# A nanobody against a 2'-5' RNA ligase family protein

The target is a 2'-5' RNA ligase family protein from Bacillales.

Target sequence: MHFFIGIVPPDEYVCQTTRFQRQWPNNALPQDVEPHITVKAQGGLTPDGSWIDAVKCVCSGFPAFQVSLHQPMFFSRDVLFLSVRSEKIHSLHERLVHAISPSTELIKRYFELESYSPHLTLGQTYWGLTHEELMQMLRKAEQELTPYPTFDVNFVRIYREIERDRYVKYVDVPLARSEKGCS

Starting nanobody, numbered sequentially: DVQLVESGGGLVQPGGSLRLSCAASGFISSINRMGWFRQAPGKEREFIGAIILKRGIAFYAVSEKGRFTISRDNSKNTLYLQMNSLRPEDTAVYYCAAKTKAFGMMEGFQYWGQGTLVTVSS

All structures and outcomes here are computed rather than measured, so every statement about binding is a prediction from a modeled interface.

## 1. Positions 32 and 57

The first variant changes the binder's N to Y at position 32 in CDR1 and I to N at position 57 in CDR2. N32 grazes target E114, while I57 rests on target F111.

Together, the mutations push predicted binding sharply downward, so the starting sequence remains the working design. No reliable pose emerges. Asparagine probably suits the greasy ring poorly, but either mutation could be responsible.

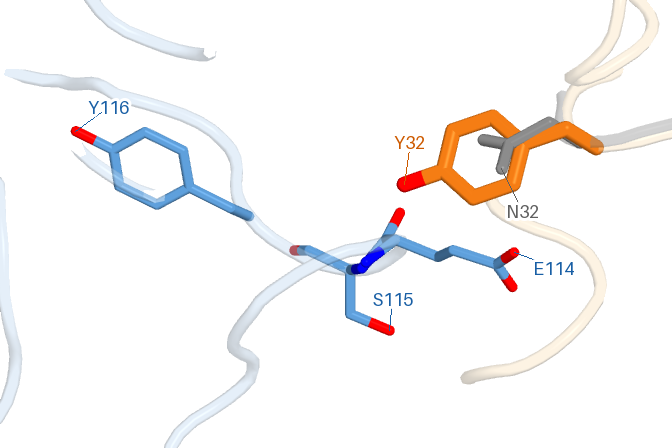
N to Y at position 32, overlaid on the earlier pose, with the old side chain gray, the new one orange and target E114, S115 and Y116 blue. Dashes in these pictures mark polar contacts in a single prediction; only those that persist from model to model count as bonds in the text.

## 2. Position 33

Next is R to I at position 33 in CDR1, where arginine hydrogen-bonds to the target's S117 and E114 backbone.

The prediction classes this mutant as affinity-reducing, and it is dropped. Its placement is uncertain, but an isoleucine side chain cannot donate those hydrogen bonds, which likely explains the loss.

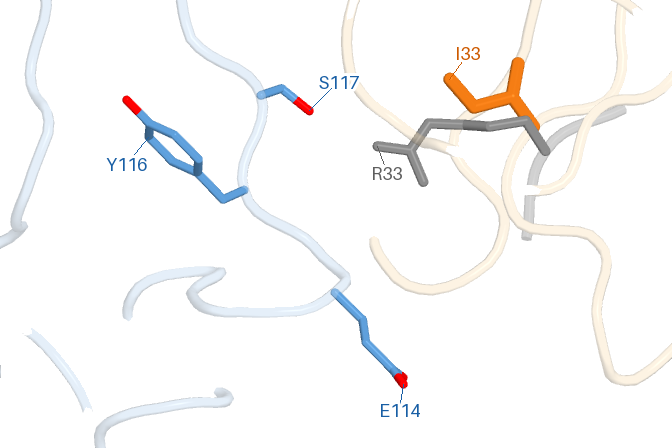
R to I at position 33, near target E114, Y116 and S117.

## 3. Positions 52 and 55

This CDR2 variant combines I to P at position 52 with R to I at position 55. I52 brushes target S115 and S117, and R55 lies against target F111.

With these mutations the modeled interaction is undermined, and neither is kept. There is no dependable pose to inspect. Proline may distort the start of the loop, though its effect is not isolated.

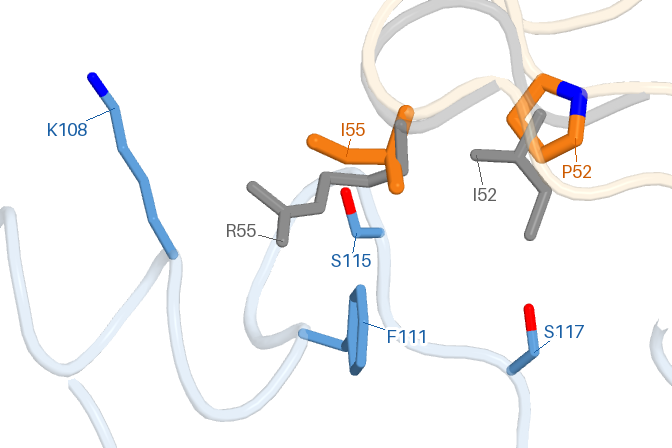
R to I at position 55 and I to P at position 52, overlaid on the earlier pose near target F111, S115 and S117.

## 4. Positions 103 and 105

In CDR3, the mutations are F to K at position 103 and M to Y at position 105. F103 leans on target H90, and M105 sits against the target's hydrophobic M73, F75 and F81.

The pair is expected to improve binding greatly, and the variant becomes the working design. K103 keeps the H90 contact and forms a salt bridge with target E87. Y105 retains the hydrophobic patch, reaches target S83, S117 and P118, and hydrogen-bonds to the backbone of the last two. Tyrosine seems well matched to a greasy pocket with a polar edge, although either mutation may contribute.

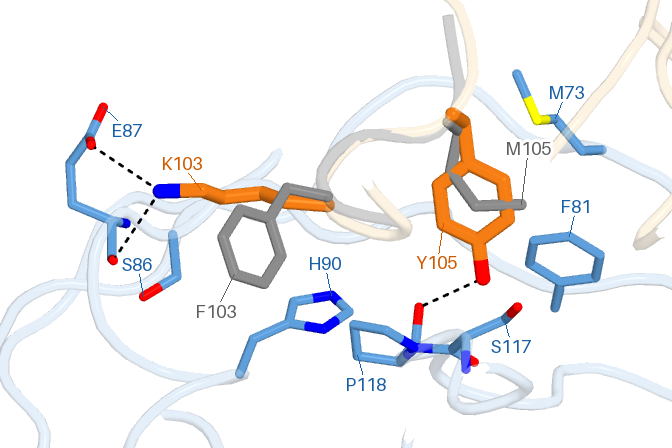
M to Y at position 105 and F to K at position 103, with target M73, F81, E87, H90, S117 and P118.

## 5. Positions 52 and 58

Here CDR2 takes I to A at position 52 and A to Y at position 58. I52 now contacts target S115, and A58 shares a main-chain hydrogen bond with target S76.

The variant is predicted to be a far worse binder than the working design and cannot be placed reliably. Trimming I52 may remove support, or tyrosine may crowd the backbone pairing.

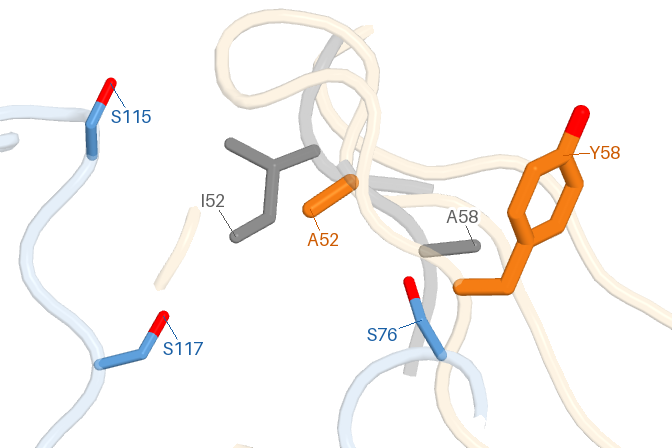
A to Y at position 58 and I to A at position 52, near target S76, S115 and S117.

## 6. Position 102

The single mutation is A to V at position 102 in CDR3. Alanine only skims target H90, E114 and Y116.

In this binder, valine boosts predicted binding and is carried forward. It settles against target E114, plausibly filling space that alanine leaves empty. Elsewhere, the binder's F68 backbone gains a hydrogen bond to target R77, while R33 loses its bond to target S117.

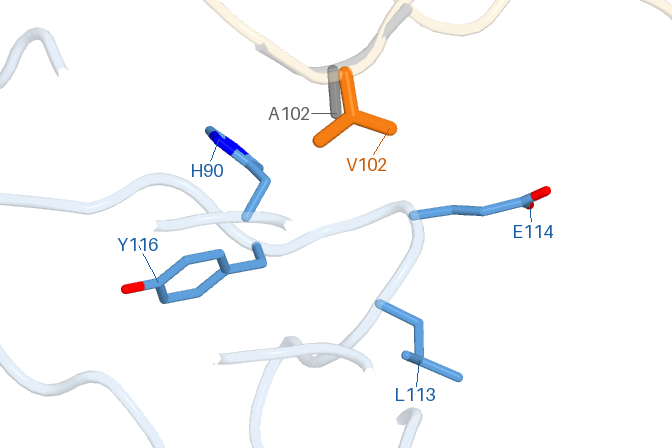
A to V at position 102, among target H90, L113, E114 and Y116.

## 7. Position 105

Now comes Y to Q at position 105. Tyrosine occupies the target's M73, F75 and F81 pocket and bonds to its S117 and P118 backbone.

Basically, glutamine pushes predicted binding far downward, so tyrosine stays. No trustworthy pose results. Glutamine can still hydrogen-bond, which suggests that polarity without the ring is insufficient.

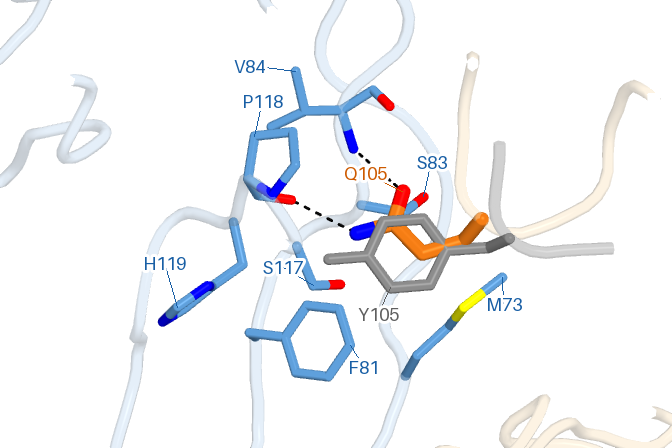
Y to Q at position 105, with target M73, F81, S117 and P118.

## 8. Positions 54 and 57

This variant carries K to E at position 54 and I to S at position 57, both in CDR2. K54 forms a salt bridge with target E114, and I57 touches target F111.

The computed classification is strongly affinity-reducing, and the variant is set aside without a credible pose. Glutamate would face a like charge, and serine offers little hydrophobic surface, so both are plausible causes.

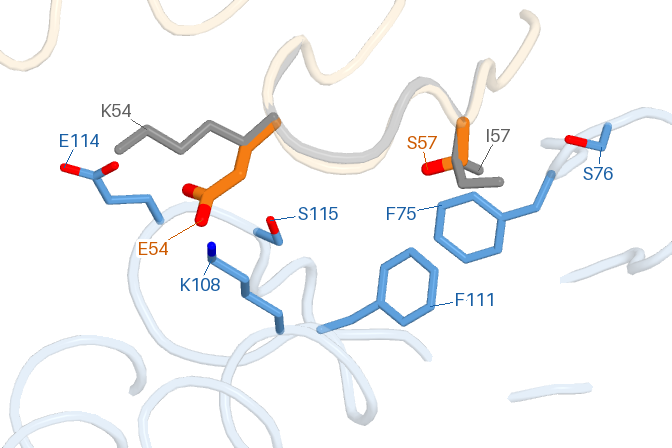
K to E at position 54 and I to S at position 57, overlaid on the earlier pose near target F75, F111 and E114.

## 9. Position 103

The mutation is K to Y at position 103. In the current model, lysine's only steady partner is target H90.

The predicted interaction is undermined, so lysine remains. Tyrosine also rests on H90, and the bond from binder F68 to target R77 disappears. The local contacts do not explain the preference.

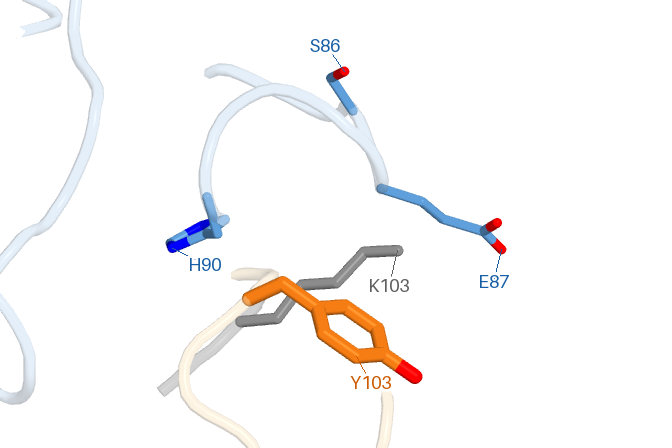
K to Y at position 103, beside target S86, E87 and H90.

## 10. Positions 55 and 102

Next are R to H at position 55 and V to W at position 102. R55 contacts target K108 and F111 and bonds to the K108 backbone, while V102 touches target E114.

These mutations are expected to improve binding, and both enter the working design. H55 keeps arginine's contacts and adds a hydrogen bond to target S115. W102 spreads across target H90, S117 and P118 and hydrogen-bonds to H90, which binder K103 no longer touches. Binder R33 regains its bond to target S117. The broad indole is an appealing explanation, but this variant cannot separate the two mutations.

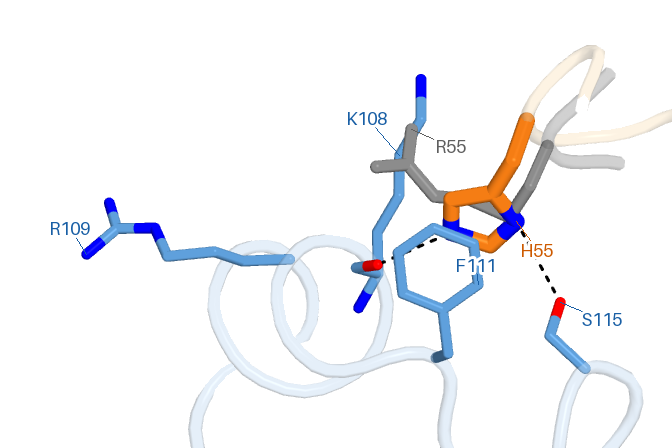
R to H at position 55, with target K108, F111 and S115.

## 11. Positions 55 and 102

The same sites now take H to Q at position 55 and W to Y at position 102. H55 engages target K108, F111 and S115, and W102 covers target H90, S117 and P118.

This variant is modeled as a worse binder than the working design. Q55 preserves both hydrogen bonds but loses the packing against K108. Y102 still touches H90 and P118, without the H90 hydrogen bond or the S117 contact. The smaller ring may fit less well, though glutamine could contribute.

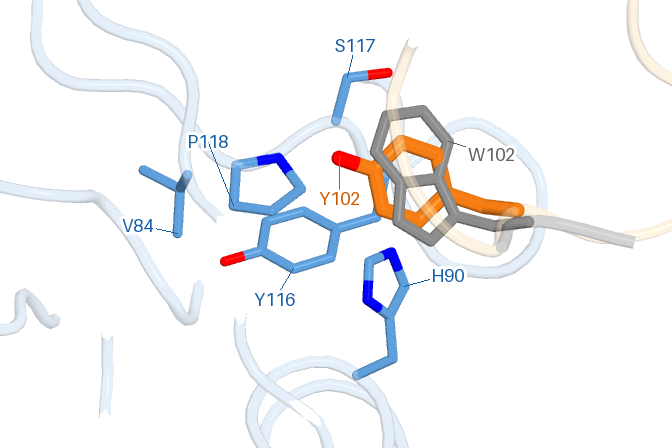
W to Y at position 102, near target H90, S117 and P118.

## 12. Positions 33 and 59

Here R to S at position 33 accompanies F to Y at position 59 in CDR2. R33 bonds to the target's E114 backbone and S117, and F59 lies on target M73 and F75.

In this binder, the pair greatly reduces predicted binding and is discarded. Y59 keeps phenylalanine's contacts, whereas S33 has no lasting partner. Serine is probably too short to reach the target loop, although a cost from the added hydroxyl at 59 remains possible.

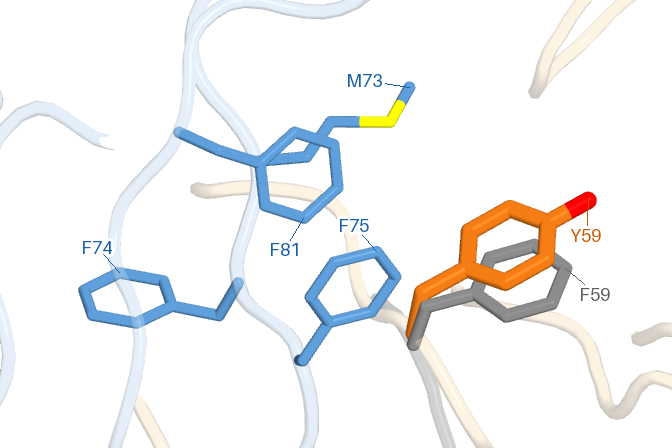
F to Y at position 59, with target M73, F74, F75 and F81.

## 13. Position 102

This time W to Y at position 102 comes alone, replacing the indole that bonds to target H90 and covers target S117 and P118.

The mutation pushes predicted binding downward, so tryptophan stays. Tyrosine now contacts target H90, L113 and E114 and hydrogen-bonds to target E94. Both tyrosine models lack the H90 hydrogen bond and S117 contact, and these new partners apparently do not compensate.

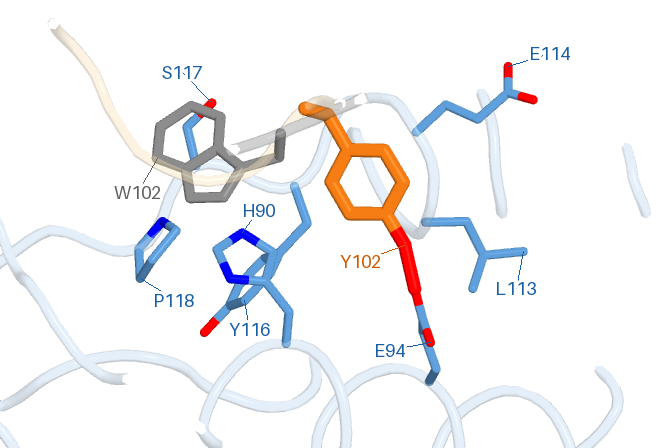
W to Y at position 102, among target H90, E94, L113 and E114.

## 14. Positions 33 and 54

The variant pairs R to S at position 33 with K to T at position 54. R33 holds the target's E114 backbone and S117, while K54 now only grazes target K108, E114 and S115.

Its predicted class is strongly affinity-reducing, and it is not kept. T54 gains a hydrogen bond to target S115, but S33 again finds no stable contact. Every replacement of R33 has accompanied a loss, which points to the arginine as an anchor.

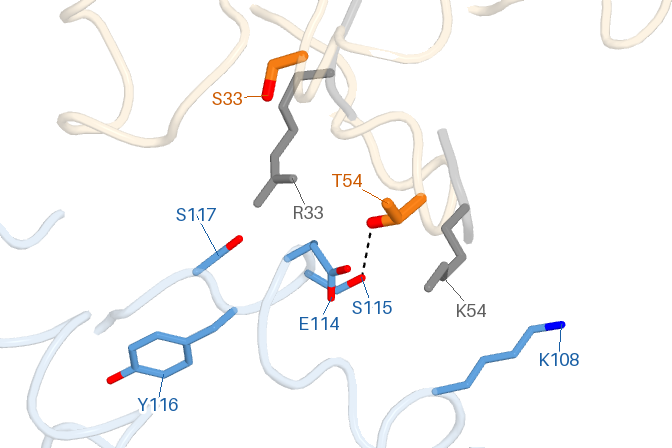
K to T at position 54 and R to S at position 33, near target E114, S115 and S117.

## 15. Positions 55 and 105

The mutations are H to A at position 55 and Y to L at position 105. H55 contacts target K108, F111 and S115, and Y105 bridges the target's hydrophobic pocket and its S117 and P118 backbone.

Owing to the pair, the computed interaction is undermined, and the working design stands. A55 retains only target F111, and L105 only target M73. Binder W102 also slips off target S117 and P118. Leucine probably underfills the pocket and has no hydroxyl to offer, though its effect is not isolated.

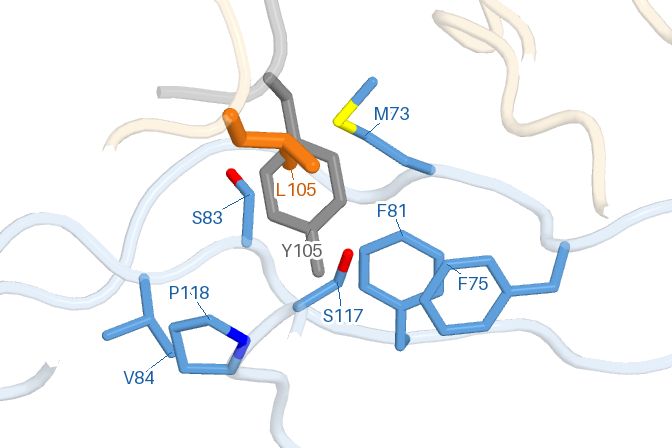
Y to L at position 105, with target M73, F75, F81, S117 and P118.

## 16. Positions 54 and 55

Here K to E at position 54 joins H to F at position 55. K54 sits loosely by target E114, while H55 touches target F111 and bonds to the target's S115 and K108 backbone.

The combination is expected to weaken binding greatly and is dropped. It yields no convincing pose. Both variants with binder E54 fare badly, consistent with repulsion from target E114, but each carries a second mutation.

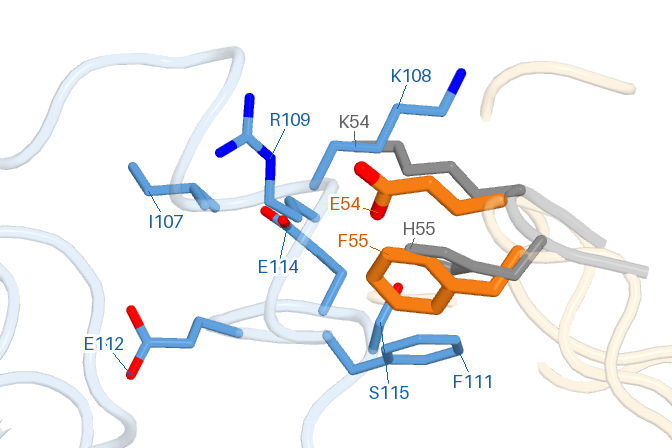
H to F at position 55 and K to E at position 54, overlaid on the earlier pose near target K108, F111 and E114.

## 17. Position 32

The mutation is N to S at position 32, where asparagine makes only glancing contact with target E114.

The variant is predicted to be a far worse binder than the working design. Serine grazes E114 just as lightly, so the contacts do not explain the drop. Asparagine may help shape CDR1.

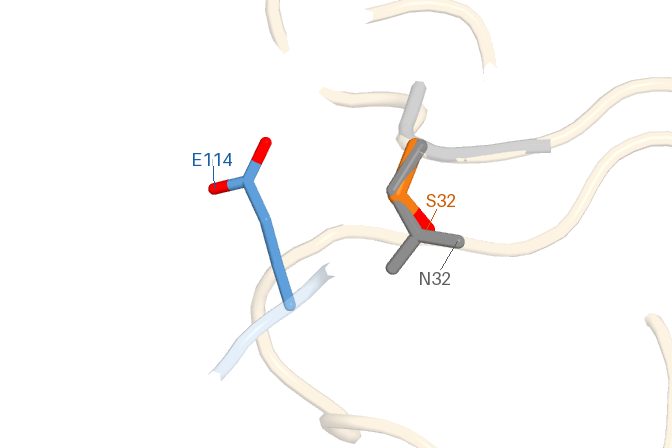
N to S at position 32, beside target E114.

## 18. Position 55

Now H to A at position 55 comes alone. Histidine lies against target K108 and F111 and bonds to the target's K108 backbone and S115.

In this binder, alanine boosts predicted binding and is kept. A55 touches only target F111, while binder K54 gains packing against target E114. Histidine's hydrogen bonds appear dispensable, and a smaller residue may let its neighbor settle. This also implicates the leucine in variant 15.

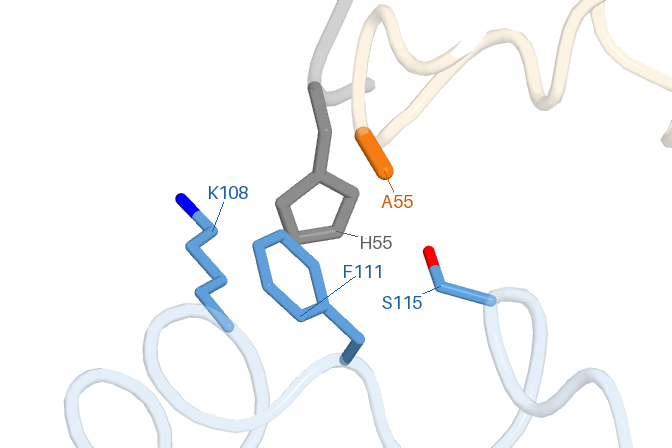
H to A at position 55, with target K108, F111 and S115.

## What this target wants from a binder

Variant 18 is the best design overall, with a confidently modeled interface and far better predicted binding than the start. It carries R to A at position 55, A to W at position 102, F to K at position 103 and M to Y at position 105.

Final sequence: DVQLVESGGGLVQPGGSLRLSCAASGFISSINRMGWFRQAPGKEREFIGAIILKAGIAFYAVSEKGRFTISRDNSKNTLYLQMNSLRPEDTAVYYCAAKTKWKGYMEGFQYWGQGTLVTVSS

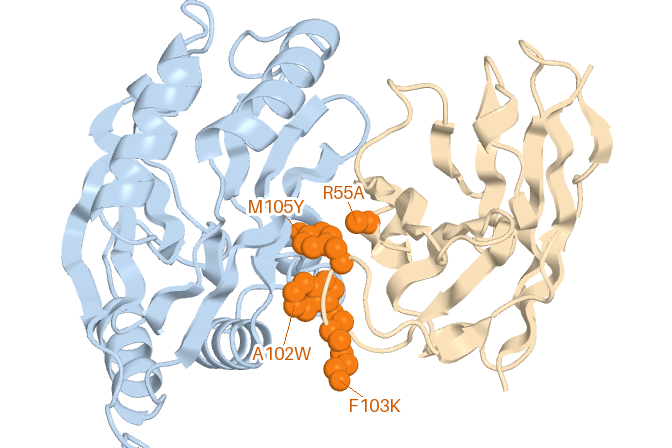
The final complex, with the target pale blue, the binder pale orange and side chains that differ from the start as orange spheres.

The predictions favor two large, hydrogen-bonding aromatics in CDR3. Y105 links the target's M73, F75 and F81 pocket to its S117 and P118 backbone, and W102 covers target H90 and P118. At binder position 103, lysine is preferred to tyrosine, for reasons the contacts leave open.

Around target E114, the models favor hydrogen-bond donors and positive charge. In the final complex, binder N32 and R33 both bond to its backbone, R33 also reaches target Y116 and S117, and binder K54 forms the salt bridge. Alanine suffices at position 55, sharing target F111 with the hydrophobic binder I57. Binder A58 and Y60 pair through their backbones with target S76 and F74, while binder F59 lies on target M73 and F75.

The predictions argue against replacing N32, R33, W102 or Y105. With less certainty, because these mutations come in pairs, they also disfavor an acid at 54, a polar residue at 57, bulk at 58, and proline or alanine at 52.